# Editing a minibinder against a thioredoxin-like protein

The target is a thioredoxin-like fold domain-containing protein from Bacillota.

Target sequence: MSEKLVVDILTLDAVQCAACQYMLEAVTALPENVRQHIQYKEWNIKGPEGINKFLEYKARVLPTIVINGDIVFESIIPMYEELLDALAARAPDVLKTEIEKVRTTE

Starting binder: QQEDDEEREYYRQYYEVLSRLLRNMEERYDEIIRAIRRGRPGSYEARAQLENMAEQLKLLREFLDEIREYLEQQ

The two are predicted to dock like this:
């Protein structure tokens, strides 16, 4: 059974749209065999669903990146390698190996 | 009347959430300033982050003021 990586970004609306674009591009750049197991969603706090997620995850600042229910990055958007580390740390073993391949230089 | 009371209660709760967010972001802003003063590498990007955070804080304060004005009227 493959388990998914659920990635949520919580944002304040218009000011942080560029950060959301960065995250979308970073996730989209992953190999298809990894990307197909990632659920990525943006939640902004100007909407009721975003407020509910903010409270559900017990977030404190924005932007906040949540992976599989864990707050991983607060008030910053990570560099690509930091994002890969965070994904690999929480991925099932088979996906972890594939993510680490993205990270190795060549 | 009943609908107005429910709407006001929603915005009151929303105001409390945003107020906590504001305080937390102000604290984070101060932490970054202190890190820059200690000479952390990457000061160029840290300054850009601070300018963006300052703009976010300004917009958030303005938003909170609007909500407060709504809540103080009838």
């Amino acid at each position: 059974m493959s388990e998914k990586l659920v990635v949520d970004i919580l944002t304040l609306d218009a000011v942080q749209c560029a950060a959301c674009q960065y995250m979308l591009e970073a996730v989209t750049a992953l190999p298809e065999n990894v990307r197909q197991h990632i659920q990525y969603k943006e939640w902004n706090i100007k909407g009721p669903e975003g407020i509910n997620k903010f409270l559900e995850y017990k977030a404190r600042v924005l932007p906040t990146i949540v992976i599989n229910g864990d707050i991983v990055f607060e008030s910053i958007i990570p560099m690509y390698e930091e994002l890969l580390d965070a994904l690999a740390a929480r991925a099932p073993d088979v996906l972890k190996t594939e993510i680490e391949k993205v990270r190795t230089t060549e | 009347q009943q609908e107005d009371d429910e709407e006001r209660e929603y915005y009151r709760q929303y105001y409390e959430v945003l107020s906590r967010l504001l305080r937390n972001m102000e604290e984070r802003y101060d932490e970054i300033i202190r890190a820059i003063r200690r000479g952390r590498p990457g000061s160029y990007e840290a300054r850009a982050q601070l300018e963006n955070m300052a703009e976010q804080l300004k917009l958030l304060r303005e938003f909170l003021d609007e909500i407060r004005e709504y809540l103080e009227q009838q």

All structures and binding effects described here are computed predictions, with no measurements behind them.

## The first helix and its surroundings

Problem 1. What follows from changing the binder's R to A at position 28 (first helix) and F to A at position 63 (second helix)?

Solution. Predicted binding is weaker, so the parent sequence, the best design so far, stands. Binder R28 hydrogen-bonds to target S75, and binder F63 rests against target K46. The double alanine variant cannot be placed reliably, and neither edit can be blamed alone.

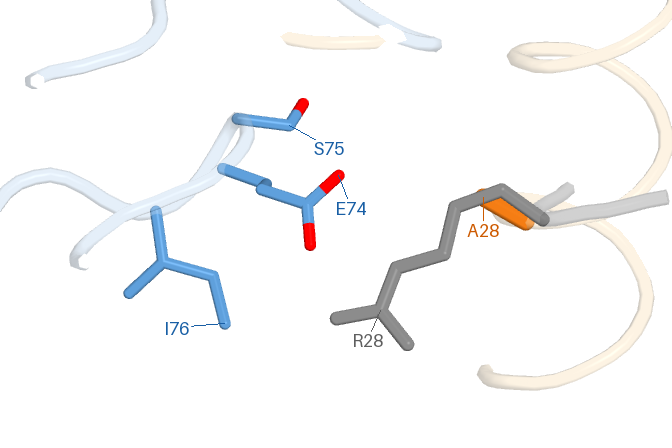
R to A at position 28, with the old side chain gray, the new one orange, and target E74, S75 and I76 blue. Each close-up shows one of several predicted models, with close polar atoms joined by dashes; the text follows the consensus of the predictions, so the two can differ.

Problem 2. How does L to M at position 21, in the first helix, fare?

Solution. The predicted effect is negative. Leucine nestles against target F54, V61 and L62, while methionine leaves the binder's placement uncertain. Both are hydrophobic, so this patch may prefer leucine's branched shape.

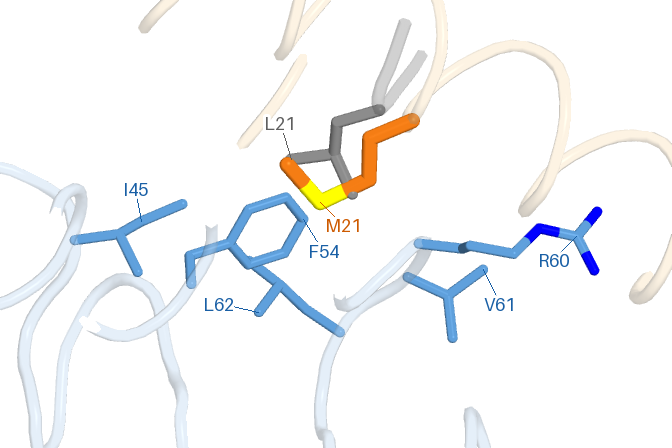
L to M at position 21, beside target F54, V61 and L62.

Problem 3. What does Y to F at position 10, early in that helix, do?

Solution. Predicted binding is essentially unchanged, and the edit is dropped. Tyrosine only grazes target P48 and phenylalanine finds no lasting contact, suggesting that the hydroxyl contributes little.

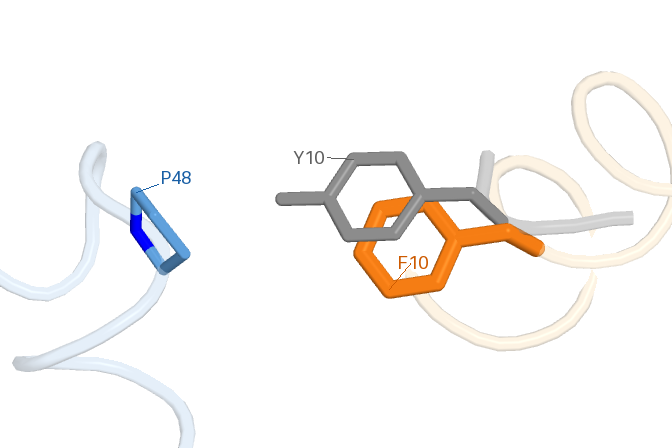
Y to F at position 10, near target P48.

Problem 4. What if L to A at position 21 accompanies M to F at position 25?

Solution. Predicted binding is much weaker. Both original side chains touch target V61, and the variant has no dependable pose. Shrinking one while enlarging its neighbor may spoil the fit.

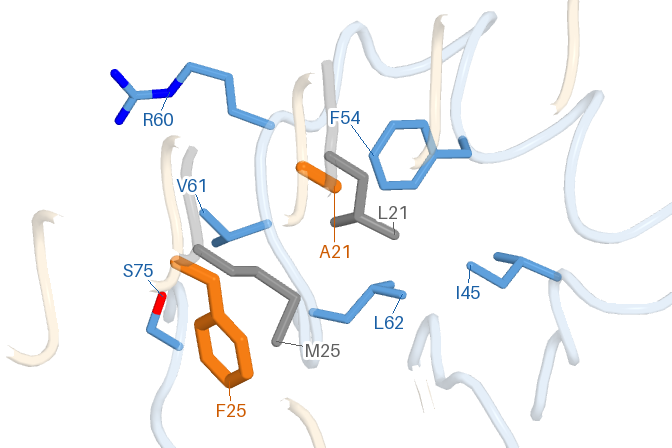
L to A at position 21 and M to F at position 25, with target F54, V61 and L62.

## The surface around target I76 and V61

Problem 5. How does E to R at position 45, in the second helix, affect the design?

Solution. It is predicted to strengthen binding and enters the parent sequence. Glutamate has no stable partner, whereas arginine lies against target I76 and forms a salt bridge with target E82, so charge complementarity probably helps. The pose also shifts, and new contacts include a salt bridge from binder R28 to target E74.

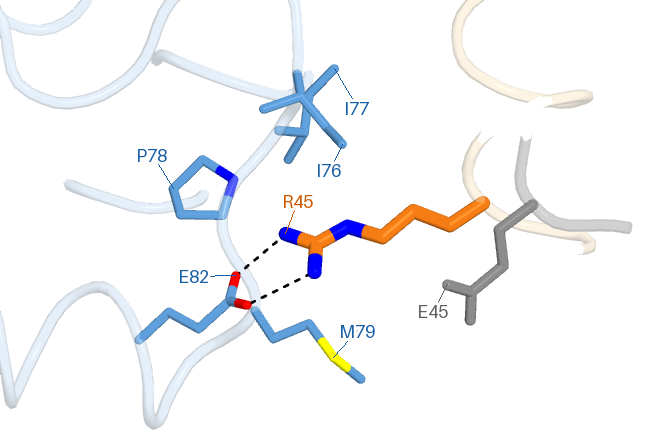
E to R at position 45, with the old binder overlaid on the new pose near target I76 and E82.

Problem 6. What comes of Y to S at position 14 with M to Q at position 25, both in the first helix?

Solution. The pair is predicted to weaken binding. Tyrosine covers target I45, K46 and I51, but little serine only brushes I51. Glutamine retains contact with target V61 and adds hydrogen bonds to target S75 and the L62 backbone. However, binder Q49 and Q56 lose their bonds to those residues, so this may be merely an exchange.

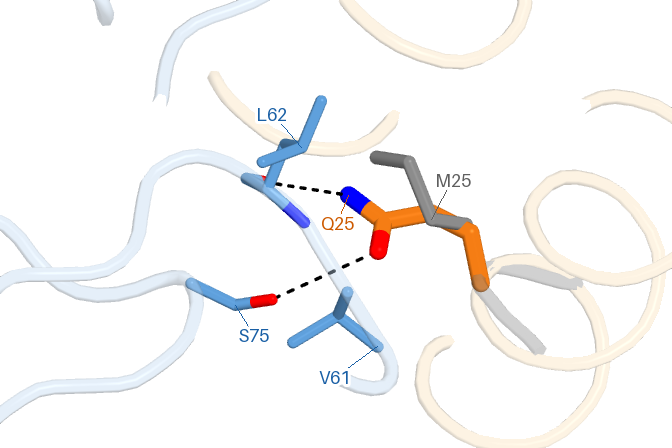
M to Q at position 25, beside target V61, L62 and S75.

Problem 7. What about L to V at position 21 with L to W at position 59, in the second helix?

Solution. The predicted effect is strongly negative. The shorter valine keeps target F54 but loses V61 and L62. Binder L59 fits against target L12, Q16 and C17, while tryptophan only skims the first two, perhaps because its ring is too bulky.

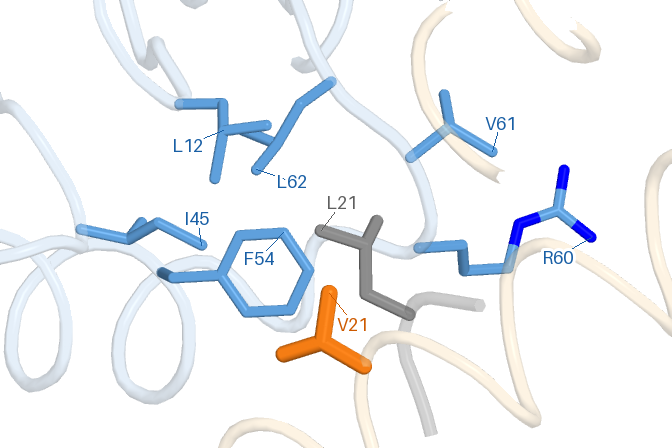
L to V at position 21, facing target F54, V61 and L62.

Problem 8. How do Q to I at position 13 and M to W at position 25 fare together?

Solution. They are predicted to weaken binding greatly. Binder Q13 lightly touches target I51 and L55, and binder M25 meets target V61. Tryptophan might crowd that spot, but there is no trustworthy pose to confirm it.

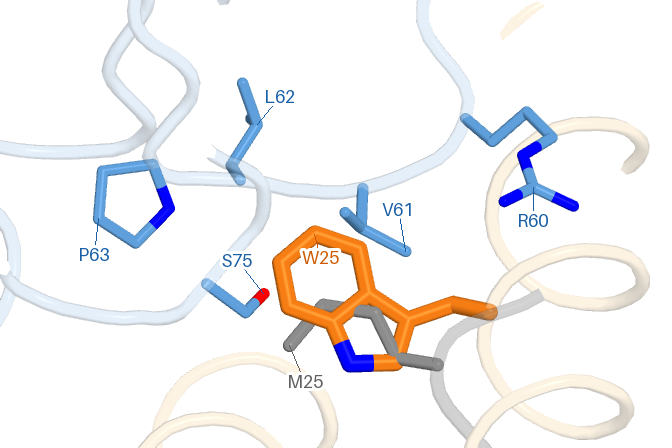
M to W at position 25, near target R60, V61 and L62.

## Target L12 and the interface margins

Problem 9. What results from Q to M at position 13 with F to A at position 63?

Solution. The predicted effect is neutral, and the parent sequence stays. Neither new side chain holds a target contact, although binder F63 touches target L12 and D13 in the parent sequence. That ring appears dispensable here, hinting that losing binder R28 matters more in round 1.

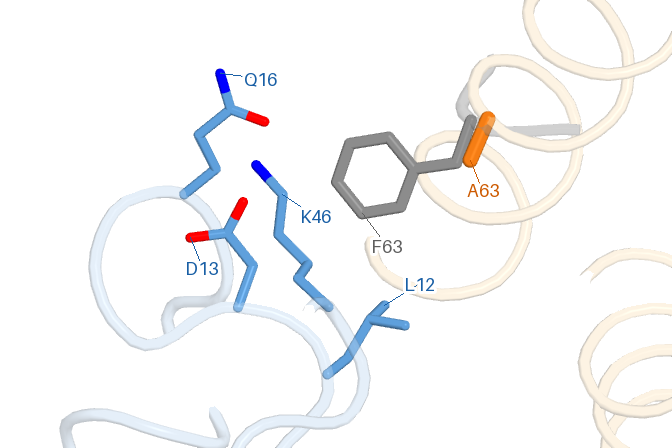
F to A at position 63, near target L12, D13 and K46.

Problem 10. What happens with Q to I at position 49 and F to Y at position 63, both in the second helix?

Solution. Binding is predicted to be weaker. Isoleucine still meets target I76 but cannot make glutamine's hydrogen bond to target S75. Tyrosine gains a bond to target D13, apparently too little compensation, and binder R28 loses its salt bridge.

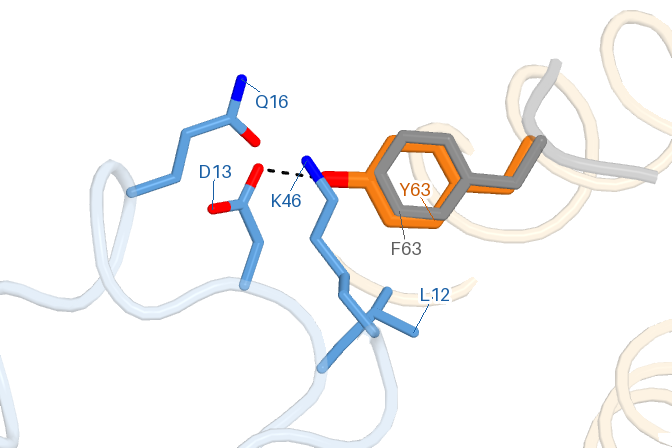
F to Y at position 63, beside target L12 and D13.

Problem 11. How does the design respond to Y to M at position 14 with R to Q at position 45?

Solution. This round has a negative predicted effect. Methionine only grazes target I45 and K46, where tyrosine sits snugly. Uncharged glutamine gives up both target I76 and the E82 salt bridge. Either loss could be responsible.

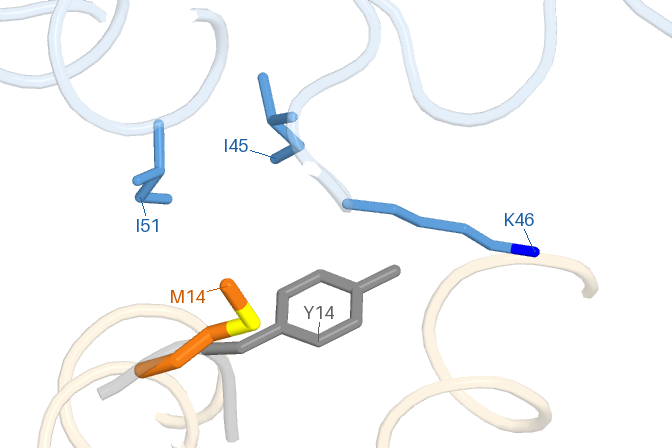
Y to M at position 14, with target I45, K46 and I51.

Problem 12. What do R to A at position 20 (first helix) and L to F at position 60 (second helix) do?

Solution. Predicted binding is far weaker. Alanine loses arginine's faint contacts with target F54 and L55, while phenylalanine engages target L12 more fully than leucine. Elsewhere, binder Y14, V17 and L21 lose target I45, F54 and V61 respectively, which may outweigh the gains.

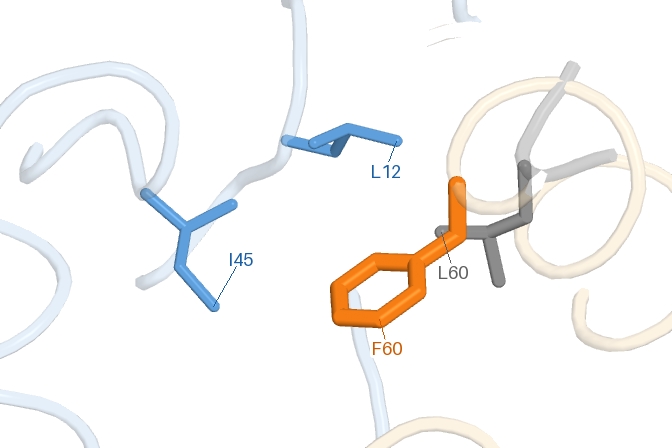
L to F at position 60, near target L12 and I45.

Problem 13. What if N to V at position 24, in the first helix, joins R to Q at position 45?

Solution. The predicted effect is large and negative. Valine still touches target R60 but lacks asparagine's hydrogen bond to its backbone. Glutamine stays against target I76 without the E82 salt bridge. As in round 11, the missing charge is a plausible but unisolated cause.

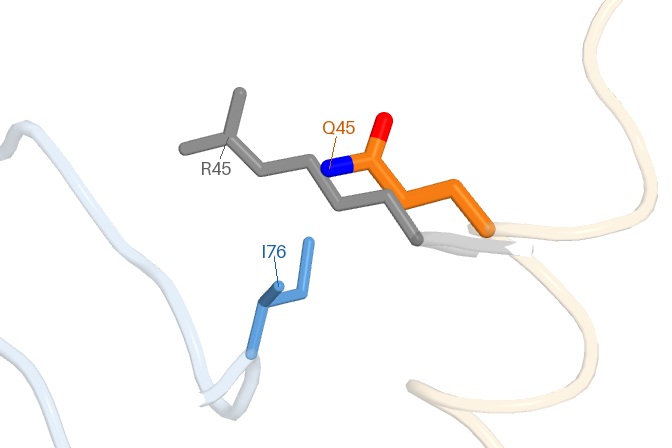
R to Q at position 45, near target I76, with the old binder overlaid on the new pose.

## The loops carrying target L62 and S75

Problem 14. What is the effect of N to G at position 24 with Q to V at position 56, in the second helix?

Solution. Predicted binding is stronger, and both edits carry forward. Glycine gives up target R60, so that hydrogen bond seems expendable. Binder Q56 touches target C17 and bonds to the target's L62 backbone; valine instead makes nonpolar contact with L62, which may suit this hydrophobic spot. Binder Q49 and N52 also gain bonds to the backbones of target E74 and S75 respectively.

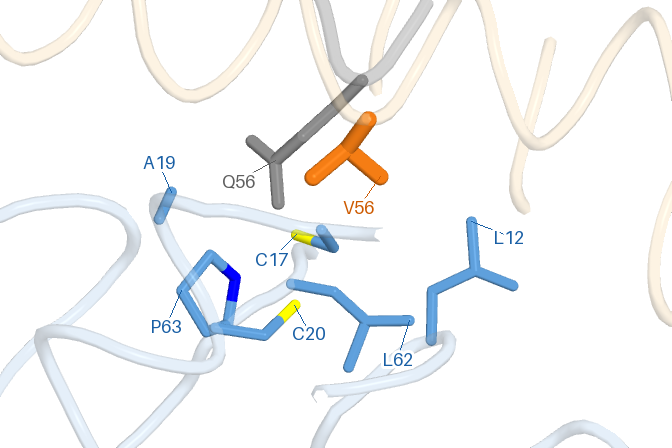
Q to V at position 56, among target L12, C17 and L62.

Problem 15. How do M to A at position 25 and F to G at position 63 fare?

Solution. Together they are predicted to weaken binding sharply. Alanine scarcely reaches methionine's partner, target V61. Glycine loses phenylalanine's contact with target K46 and may destabilize the helix, so the blame cannot be assigned.

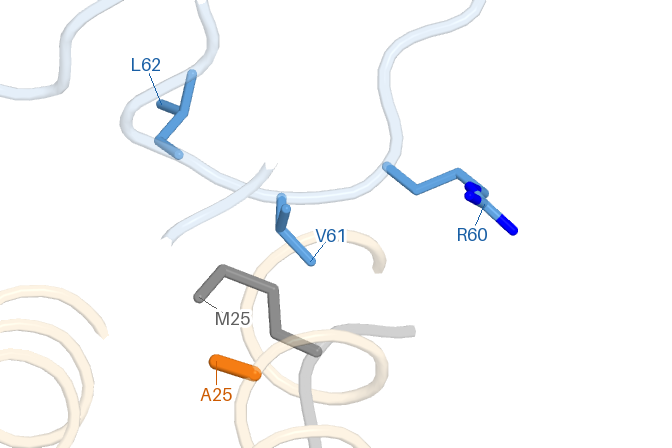
M to A at position 25, beside target R60, V61 and L62.

Problem 16. What follows from Q to R at position 49 with L to W at position 60?

Solution. The predicted effect is positive, and both edits join the parent sequence. Arginine preserves glutamine's bond to the target's E74 backbone and its contacts with target S75 and I76. Where leucine hardly reaches target L12, tryptophan spans target L12, I45 and L62. That broader packing may help, though neither edit is tested alone and round 12 cautions against relying on bulk.

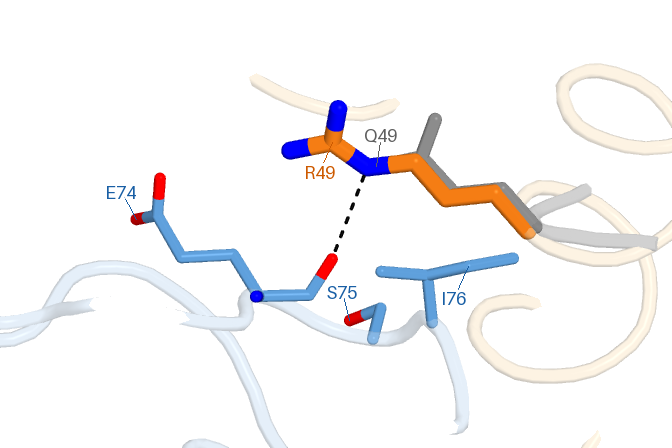
Q to R at position 49, along target E74, S75 and I76.

Problem 17. What about R to L at position 20 with A to E at position 35, both in the first helix?

Solution. Predicted binding stays about the same, and neither edit is kept. Neither position engages the target steadily, before or after. Binder E31 gains a salt bridge to target R60 while binder Y14 loses hydrogen bonds to the target's backbone, changes that may cancel.

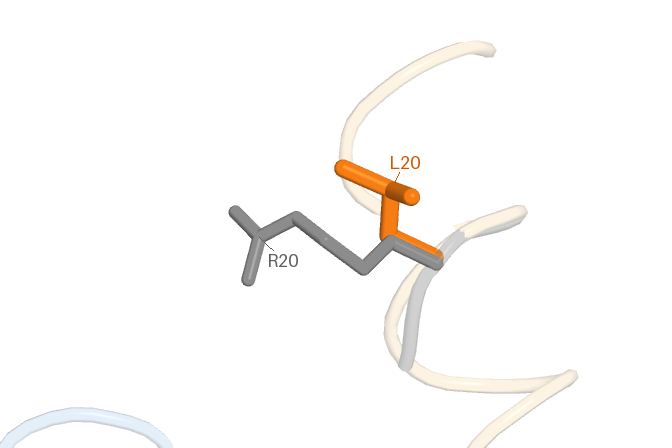
R to L at position 20, with no target residue near enough to draw.

## The whole interface

The best design comes from round 16, and its predicted binding is much stronger than the starting binder's. It carries N to G at position 24, E to R at position 45, Q to R at position 49, Q to V at position 56 and L to W at position 60.

Final binder: QQEDDEEREYYRQYYEVLSRLLRGMEERYDEIIRAIRRGRPGSYRARARLENMAEVLKLWREFLDEIREYLEQQ

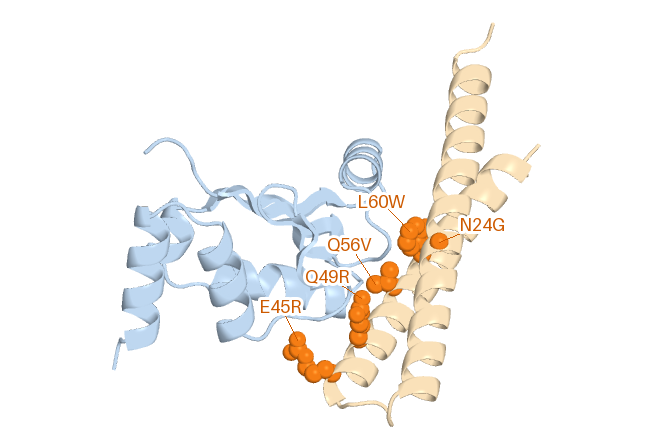
The final complex, with the target pale blue, the binder pale orange, and side chains that differ from the start as orange spheres.

On the binder's first helix, the predictions favor keeping Y14, which lies against target I51 and hydrogen-bonds to the backbone of target I45, K46 and G47. They also favor medium-sized hydrophobic side chains: binder L21 against target F54 and L55, and binder M25 against target V61 and L62.

On the second helix, they favor a positive charge at position 45 facing target E82, the only gain traced to a single edit. Paired edits support a compact nonpolar residue at 56, tryptophan at 60 over target L12, I45 and L62, and a long hydrogen-bond donor at 49 reaching the target's E74 backbone.

The predictions argue against replacing binder L21 and, on paired evidence, against shrinking binder Y14, replacing M25, enlarging L59 or neutralizing R45. A new local contact is an unreliable guide to stronger predicted binding when established contacts disappear elsewhere.